The surface this nanobody covers is mostly beta strand: one stretch near the target's N-terminus, another a little further along, and a patch at the C-terminus. The target is a cyanophage baseplate Pam3 plug gp18 domain-containing protein from Alphaproteobacteria.

Here is the target sequence: MATIIPFNQSPTANFQFEATFDGKSYIVIVTWNLFGQRFYVNIYDTTGVLILSMPMIGSPDTKDISLTAGYFTTKLVYRVKSNNFEVI

And here is the starting nanobody: QVQLQESGGGLVQPGGSLRLSCAASGFTISDYSMGWFRQAPGKEREFVAASSGSGRVKNYADSVKGRFTISTDNAKNTVYLQMNSLNSGDTAVYYCAASSDKDKVINLESEVNYWGQGTQVTVSS

This is the structural model for those sequences.
């Protein structure tokens, strides 16, 4: 049931995709935080309102650490080994 | 047998809009990741947009984000590309694409199993 989105970095724009969480569409944008030297996952509604922002915490293949926990029942997981996002 | 038939291409002025259609036969589009690529004269074919089979995830090339929208009509077994705010850099032959892995959104040309014949979009002043 997971939908896979390969993570690809671009020199000209932040990585971005549209995904459905709990039946509604959202925009996921991955940004690099220079201060913390880490990626952040930012989720906006379709009107541009920021819903959540958190560090891009990786999951091993055997465990789901959902980046949407507490906000949506739909999971967003980043798989470190494969460099993919999964929408579950 | 699988067929993808694009339509809706044509000549449009800069800033204009156009909607491409891709009618699929021989398979159900919700079982595939559907997408669009384009090829300008003298250039390699490049990714434009794709959707997972469920429509839960959509991905767009940087050059078209905010201007193009991929969508599907499962009842008509048809994929659309709505193109707004067109500019000369959008002039190309547009190809409908299908990948048999419905749960992995098309990102690369090498992932495509089936191609349409293409429809020409020309943006001219």
């Amino acid at each position: 049931m997971a939908t896979i989105i390969p993570f690809n970095q671009s020199p000209t724009a932040n990585f971005q995709f549209e995904a459905t969480f709990d039946g509604k569409s959202y925009i996921v944008i991955v940004t690099w935080n220079l201060f913390g030297q880490r990626f952040y996952v930012n989720i906006y509604d379709t009107t541009g309102v920021l819903i959540l922002s958190m560090p891009m915490i990786g999951s091993p293949d055997t465990k789901d650490i959902s980046l949407t926990a507490g906000y949506f029942t739909t999971k967003l997981v980043y798989r470190v080994k494969s460099n993919n996002f999964e929408v579950i | 047998q699988v067929q993808l038939q694009e339509s809706g291409g044509g000549l449009v002025q800069p800033g204009g809009s156009l909607r491409l259609s891709c009618a699929a036969s021989g398979f159900t589009i919700s079982d595939y990741s559907m997408g669009w690529f384009r090829q300008a004269p003298g250039k390699e074919r490049e990714f434009v947009a794709a959707s997972s089979g469920s429509g839960r995830v959509k991905n767009y090339a940087d050059s078209v984000k905010g201007r193009f929208t991929i969508s599907t009509d499962n009842a008509k077994n048809t994929v659309y590309l709505q193109m707004n705010s067109l500019n000369s850099g959008d002039t190309a032959v547009y190809y409908c694409a299908a990948s048999s892995d419905k749960d992995k959104v098309i990102n690369l040309e090498s992932e495509v199993n089936y191609w349409g014949q293409g429809t020409q979009v020309t943006v001219s002043s």

Numbering runs sequentially along each chain, with no antibody scheme. Every structure and outcome here is a computed prediction, untested by experiment.

The binder pairs backbone to backbone with the target in two places. In CDR2, Arg56 and Lys58 pair with target Thr20 and Glu18, while in CDR3, Asp103 and Val105 pair with target Ile4. Each round edits the best binder so far, which we call the parent sequence.

We begin with p.Ser52Tyr/p.Val57His, both in CDR2. Ser52 grazes target Thr3, and Val57 rests against target Thr3, Ile5 and Val87. For this binder, the pair is predicted to hinder binding severely. No reliable complex emerges, so we can only infer that the rings crowd the site, or that histidine is too polar for it.

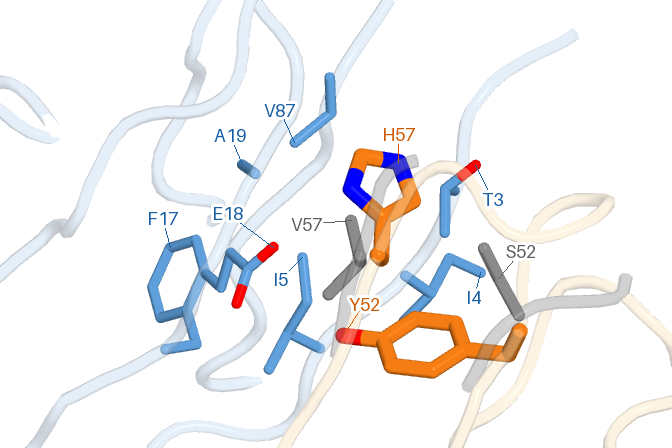
Here p.Ser52Tyr/p.Val57His is overlaid on the parent pose, with old side chains gray, new ones orange and target residues, including Thr3, Ile5 and Val87, blue. In every panel, a dashed line is a polar contact in that particular model; the discussion ignores those that don't recur across predictions.

Round two is p.Asn107Ser/p.Leu108Glu, in CDR3. Asn107 brushes target Pro6 and Asn8, and Leu108 has no lasting contact. The thing to know about this pair is that it strengthens the modelled interaction, so it enters the parent sequence. The contacts stay the same and don't explain the gain, though glutamate may suit an exposed position better than leucine.

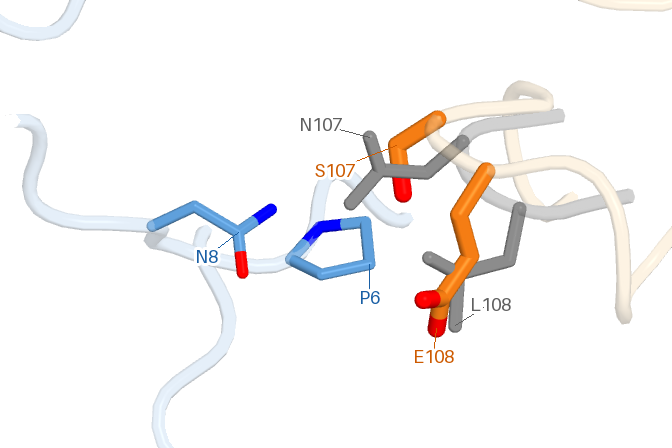
We see p.Asn107Ser/p.Leu108Glu beside target Pro6 and Asn8.

Next, CDR3's Val105 hydrogen-bonds through its backbone to target Ile4, while Ser107 skims target Pro6 and Asn8. The prediction for p.Val105Pro/p.Ser107Asp: a much worse binder. It cannot be placed with confidence. Proline lacks an amide hydrogen and could break the strand pairing, although the aspartate may contribute.

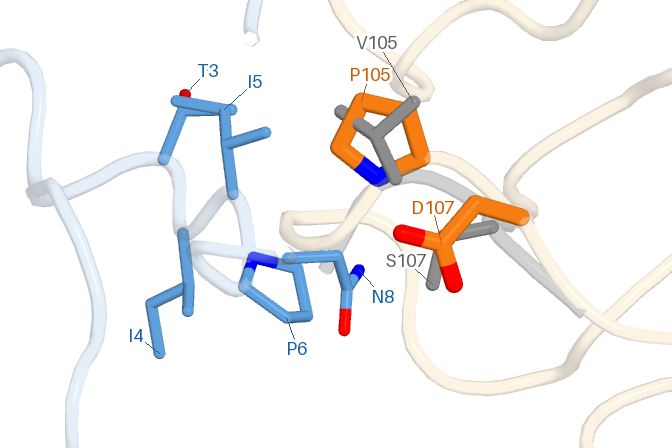
The edits p.Val105Pro/p.Ser107Asp are overlaid on the parent pose near target Ile4, Pro6 and Asn8.

Round four, p.Val57Tyr/p.Asp103Tyr, involves both loops, replacing the valine against target Thr3, Ile5 and Val87 and the aspartate paired with target Ile4. The variant shows far poorer predicted binding. There is no trustworthy arrangement to inspect, but tyrosine may be too large for the valine's niche.

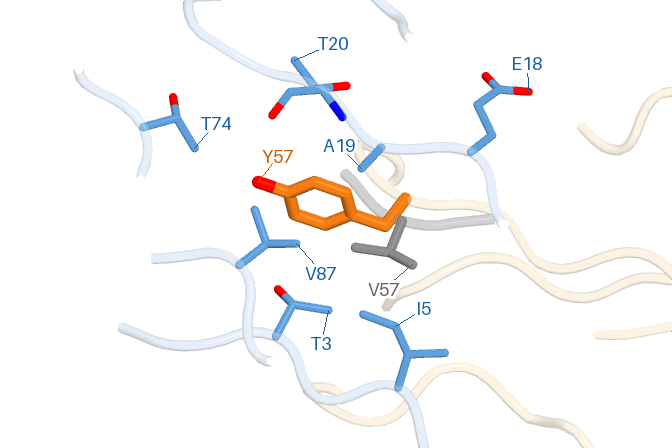
Here p.Val57Tyr is set on the parent pose among target Thr3, Ile5 and Val87.

In round five we have p.Gly55Arg/p.Asp103Glu. Gly55, in CDR2, just reaches target Thr20, and Asp103 pairs with target Ile4. Computed binding after these edits is far worse than that of the parent sequence. The binding mode is unresolved. Perhaps the loop needs glycine's flexibility, or perhaps even a slightly longer acid at 103 is disruptive.

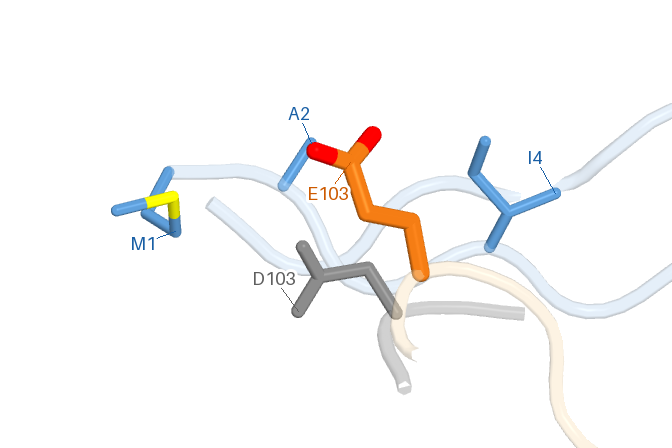
The overlay on the parent pose shows p.Asp103Glu with target Met1, Ala2 and Ile4.

Now p.Asp103Arg/p.Ser107Gly is being evaluated, at that same partner of target Ile4 and the serine near target Pro6 and Asn8, and the result is predicted to bind far more loosely than the parent sequence. No convincing complex forms. A reversed charge or a flexible glycine could each unsettle CDR3.

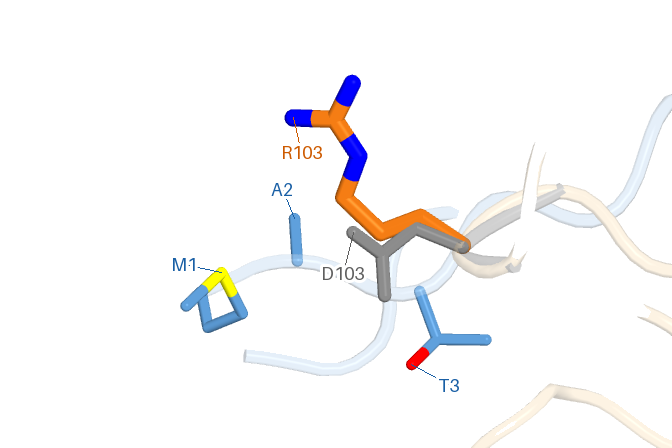
We see p.Asp103Arg on the parent pose, near target Met1, Ala2 and Thr3.

Round seven brings p.Asn59Met/p.Lys104Arg. Asn59, in CDR2, grazes target Gln16, and Lys104, in CDR3, lies against target Ile4 and Pro6. For this binder, the pair helps predicted binding, and both edits are carried forward. Met59 now meets target Phe15, while Arg104 keeps Ile4 but loses Pro6. Methionine's flexible, nonpolar chain suits an aromatic ring and may explain the gain, though neither edit is tested alone.

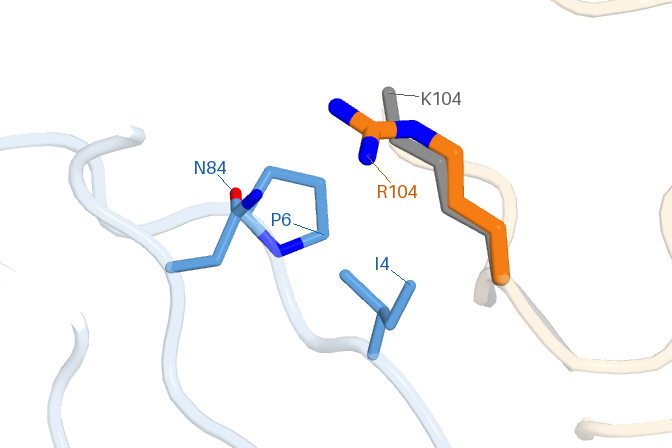
This is p.Lys104Arg with target Ile4, Pro6 and Asn84.

Round eight is p.Val57Pro/p.Asp103Asn. Val57 still sits against target Thr3, Ile5 and Val87, and Asp103 now touches target Met1 as well as pairing with Ile4. The thing to know here is that the edits greatly weaken the modelled interaction. The binder's position is uncertain. Proline may distort the paired CDR2 backbone, and losing the charge at 103 may matter too.

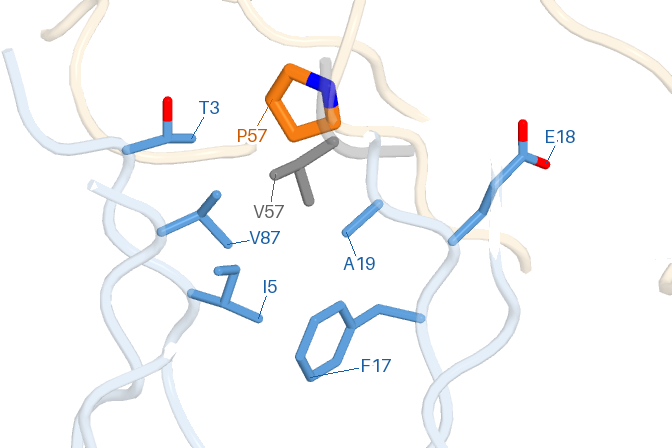
Here p.Val57Pro is laid on the parent pose by target Thr3, Ile5 and Val87.

Further along CDR3, Ser107 only brushes target Pro6 and Asn8, and Glu111 hardly reaches that proline. The prediction for p.Ser107Asn/p.Glu111Tyr: a better binder, which becomes the parent sequence. Asn107 hydrogen-bonds to the backbone of target Pro6 and presses against the residue, joined by the binder's Tyr111 and Arg104. Aromatic rings stack well on proline, which probably helps. The starting design had Asn107 without this bond, so its new role seems to depend on the other changes.

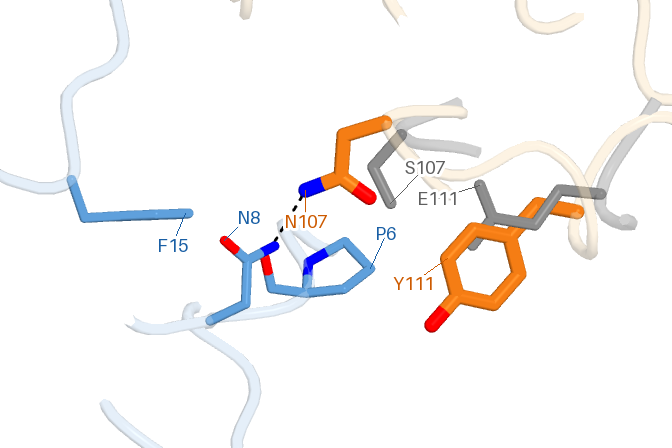
We see p.Ser107Asn/p.Glu111Tyr with target Pro6, Asn8 and Phe15.

Round ten is p.Val105Thr/p.Tyr111Asp. By now Val105 leans on target Ile5 besides pairing with Ile4, and Tyr111 covers target Pro6. This variant shows much poorer computed binding. Thr105 keeps the pairing but loses Ile5, Asp111 has no stable contact, and Asn107 loses its hold on Pro6. The binder's Met59 also trades target Phe17 for Ile5. The likely cost is nonpolar contact that these more polar side chains cannot supply.

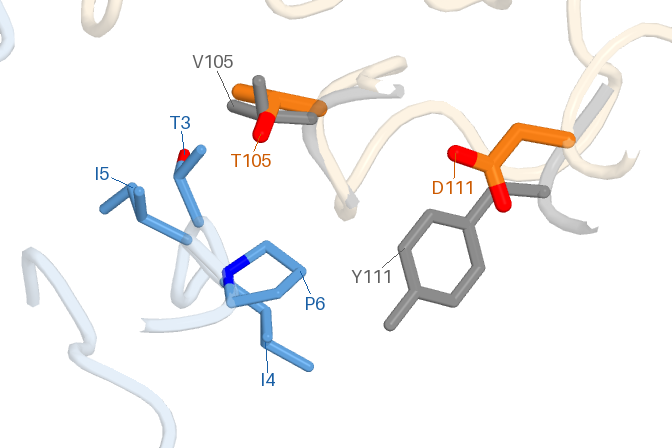
Here is p.Val105Thr/p.Tyr111Asp along target Thr3 to Pro6.

Then comes p.Asp103Tyr/p.Asn107Glu, where Asp103 pairs with target Ile4 and Asn107 bonds to and touches target Pro6. Expected binding after these edits is far worse than that of the parent sequence. No dependable structure results. Glutamate cannot donate asparagine's hydrogen bond, which is one possible cause, and the tyrosine is another.

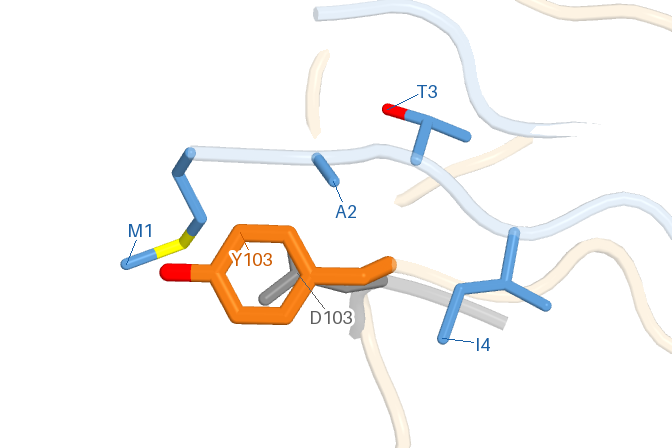
The edit p.Asp103Tyr is superposed on the parent pose beside target Met1 to Ile4.

In round twelve it is p.Ser52Leu/p.Ser54Gly that is being evaluated, at two CDR2 serines that lightly touch target Thr3, and the resulting binder is modelled as far looser than the parent sequence. Leu52 does settle against Thr3, and nearby binder residues gain contacts with target Glu18, Ala19 and Thr20. But the binder's Arg56 loses its hydrogen bonds to the backbones of target Met1 and Val87, along with its packing against Val87. That suggests the arginine's anchorage is worth more than the added contacts.

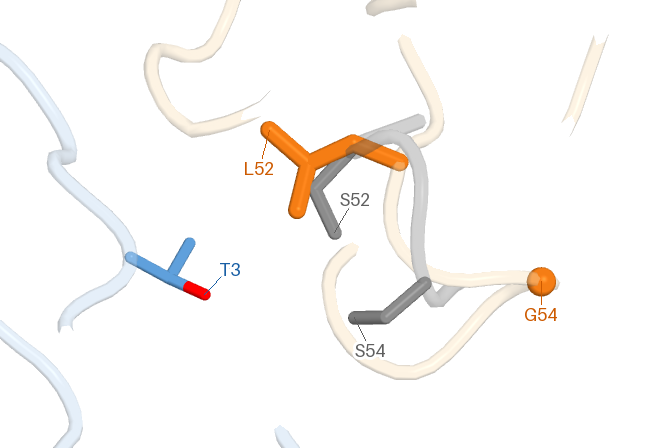
We see p.Ser52Leu/p.Ser54Gly next to target Thr3.

Round thirteen is p.Arg104Trp/p.Asn107Met. Arg104 lies across target Ile4 and Pro6, and Asn107 bonds to that proline's backbone. For this binder, the pair is predicted to hinder binding badly. Both new side chains keep the packing, but the hydrogen bond from 107 is gone. Tyr111 leaves target Pro6, and framework Lys65 loses a hydrogen bond to target Gln16, though Lys58 gains packing against target Glu18. Nonpolar bulk apparently cannot replace the arrangement around the proline.

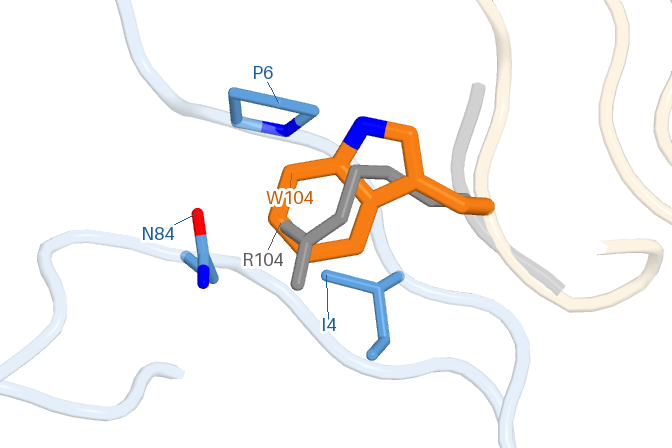
This is p.Arg104Trp with target Ile4, Pro6 and Asn84.

With p.Arg104Asn/p.Glu108Leu, the side chain on target Ile4 and Pro6 is shortened, and Glu108, now grazing target Asn8, reverts to leucine. The thing to know about these edits is that they sharply weaken the predicted interaction. Without a credible complex, we can only suppose that asparagine lacks the reach, or that leucine undoes an earlier benefit.

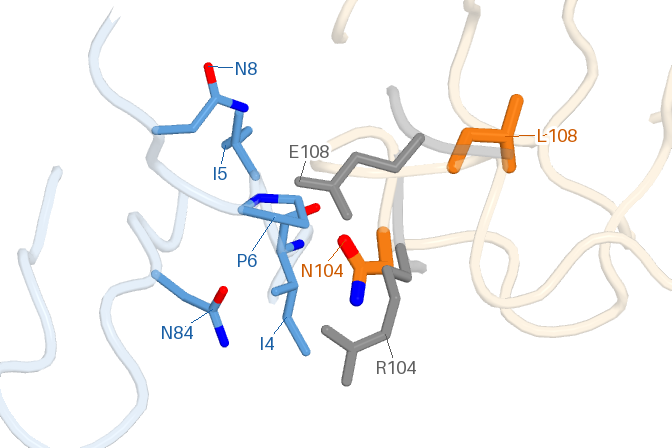
Here p.Arg104Asn/p.Glu108Leu is overlaid on the parent pose near target Ile4, Pro6 and Asn8.

Back in CDR2, Ser52 skims target Thr3, and Lys58 pairs with the backbone of target Glu18. The prediction for p.Ser52Arg/p.Lys58Phe: a far worse binder. Its placement is unclear. Arginine may crowd position 52, and phenylalanine removes a positive charge near the target's glutamate.

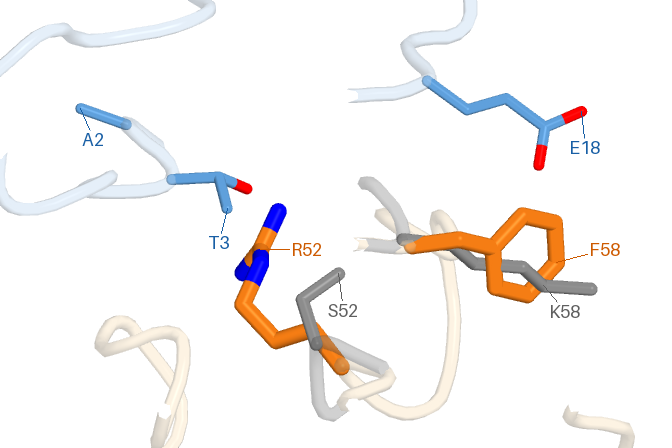
The edits p.Ser52Arg/p.Lys58Phe appear on the parent pose with target Ala2, Thr3 and Glu18.

Round sixteen is p.Val57Lys/p.Tyr111Val. Val57 nestles among target Thr3, Ile5 and Val87, and Tyr111 rests on target Pro6. The variant shows far poorer modelled binding. No well-defined complex appears. Plausibly, lysine puts a long, charged chain into a mostly nonpolar niche, while valine cannot cover the proline as a ring does.

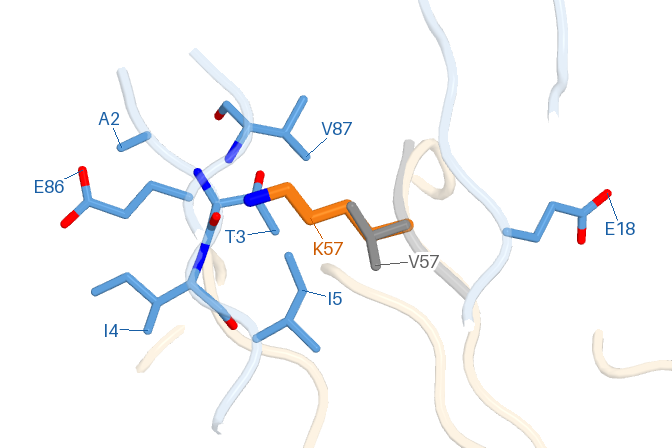
We see p.Val57Lys on the parent pose among target Thr3, Ile5 and Val87.

The best design overall comes from round nine. It is predicted to bind far better than the start, with a confidently modelled interface. Since position 107 returns to asparagine, its net edits are p.Asn59Met/p.Lys104Arg/p.Leu108Glu/p.Glu111Tyr.

Here is its sequence: QVQLQESGGGLVQPGGSLRLSCAASGFTISDYSMGWFRQAPGKEREFVAASSGSGRVKMYADSVKGRFTISTDNAKNTVYLQMNSLNSGDTAVYYCAASSDKDRVINEESYVNYWGQGTQVTVSS

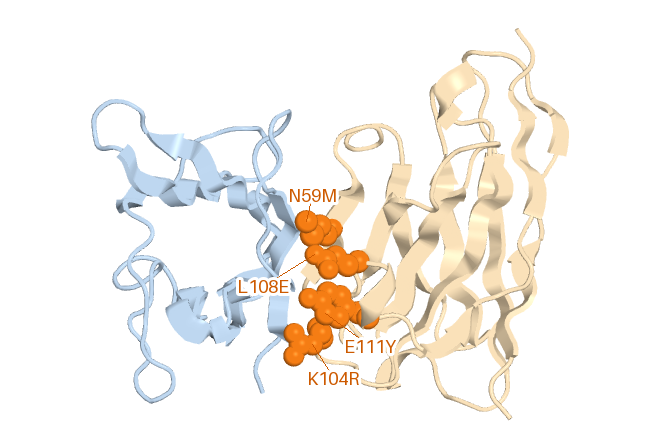
The whole final complex has the target pale blue, the binder pale orange and the side chains that differ from the start as orange spheres.

So what does this target want? The predictions favor backbone pairing from both loops, supported by closely fitting side chains. In CDR2, that means Arg56 bonding to target Met1, Thr3, Thr20 and Val87, a compact nonpolar Val57, Lys58 paired with target Glu18, and a flexible Met59 against target Phe15 and Phe17. Framework Asp62 and Lys65 add contacts with target Ala13 and Gln16.

In CDR3, they favor Asp103 and Val105 along target Ile4, and a cluster around target Pro6: a long side chain at 104, a hydrogen-bond donor at 107 and an aromatic ring at 111. Glutamate at 108 seems preferable to leucine.

Because the edits all come in pairs, any verdict on a single position is tentative. Still, the predictions argue against proline in the paired segments, bulk at 52, large or charged residues at 57, replacing Asp103, and anything that dislodges Arg56 or uncovers the target's Pro6.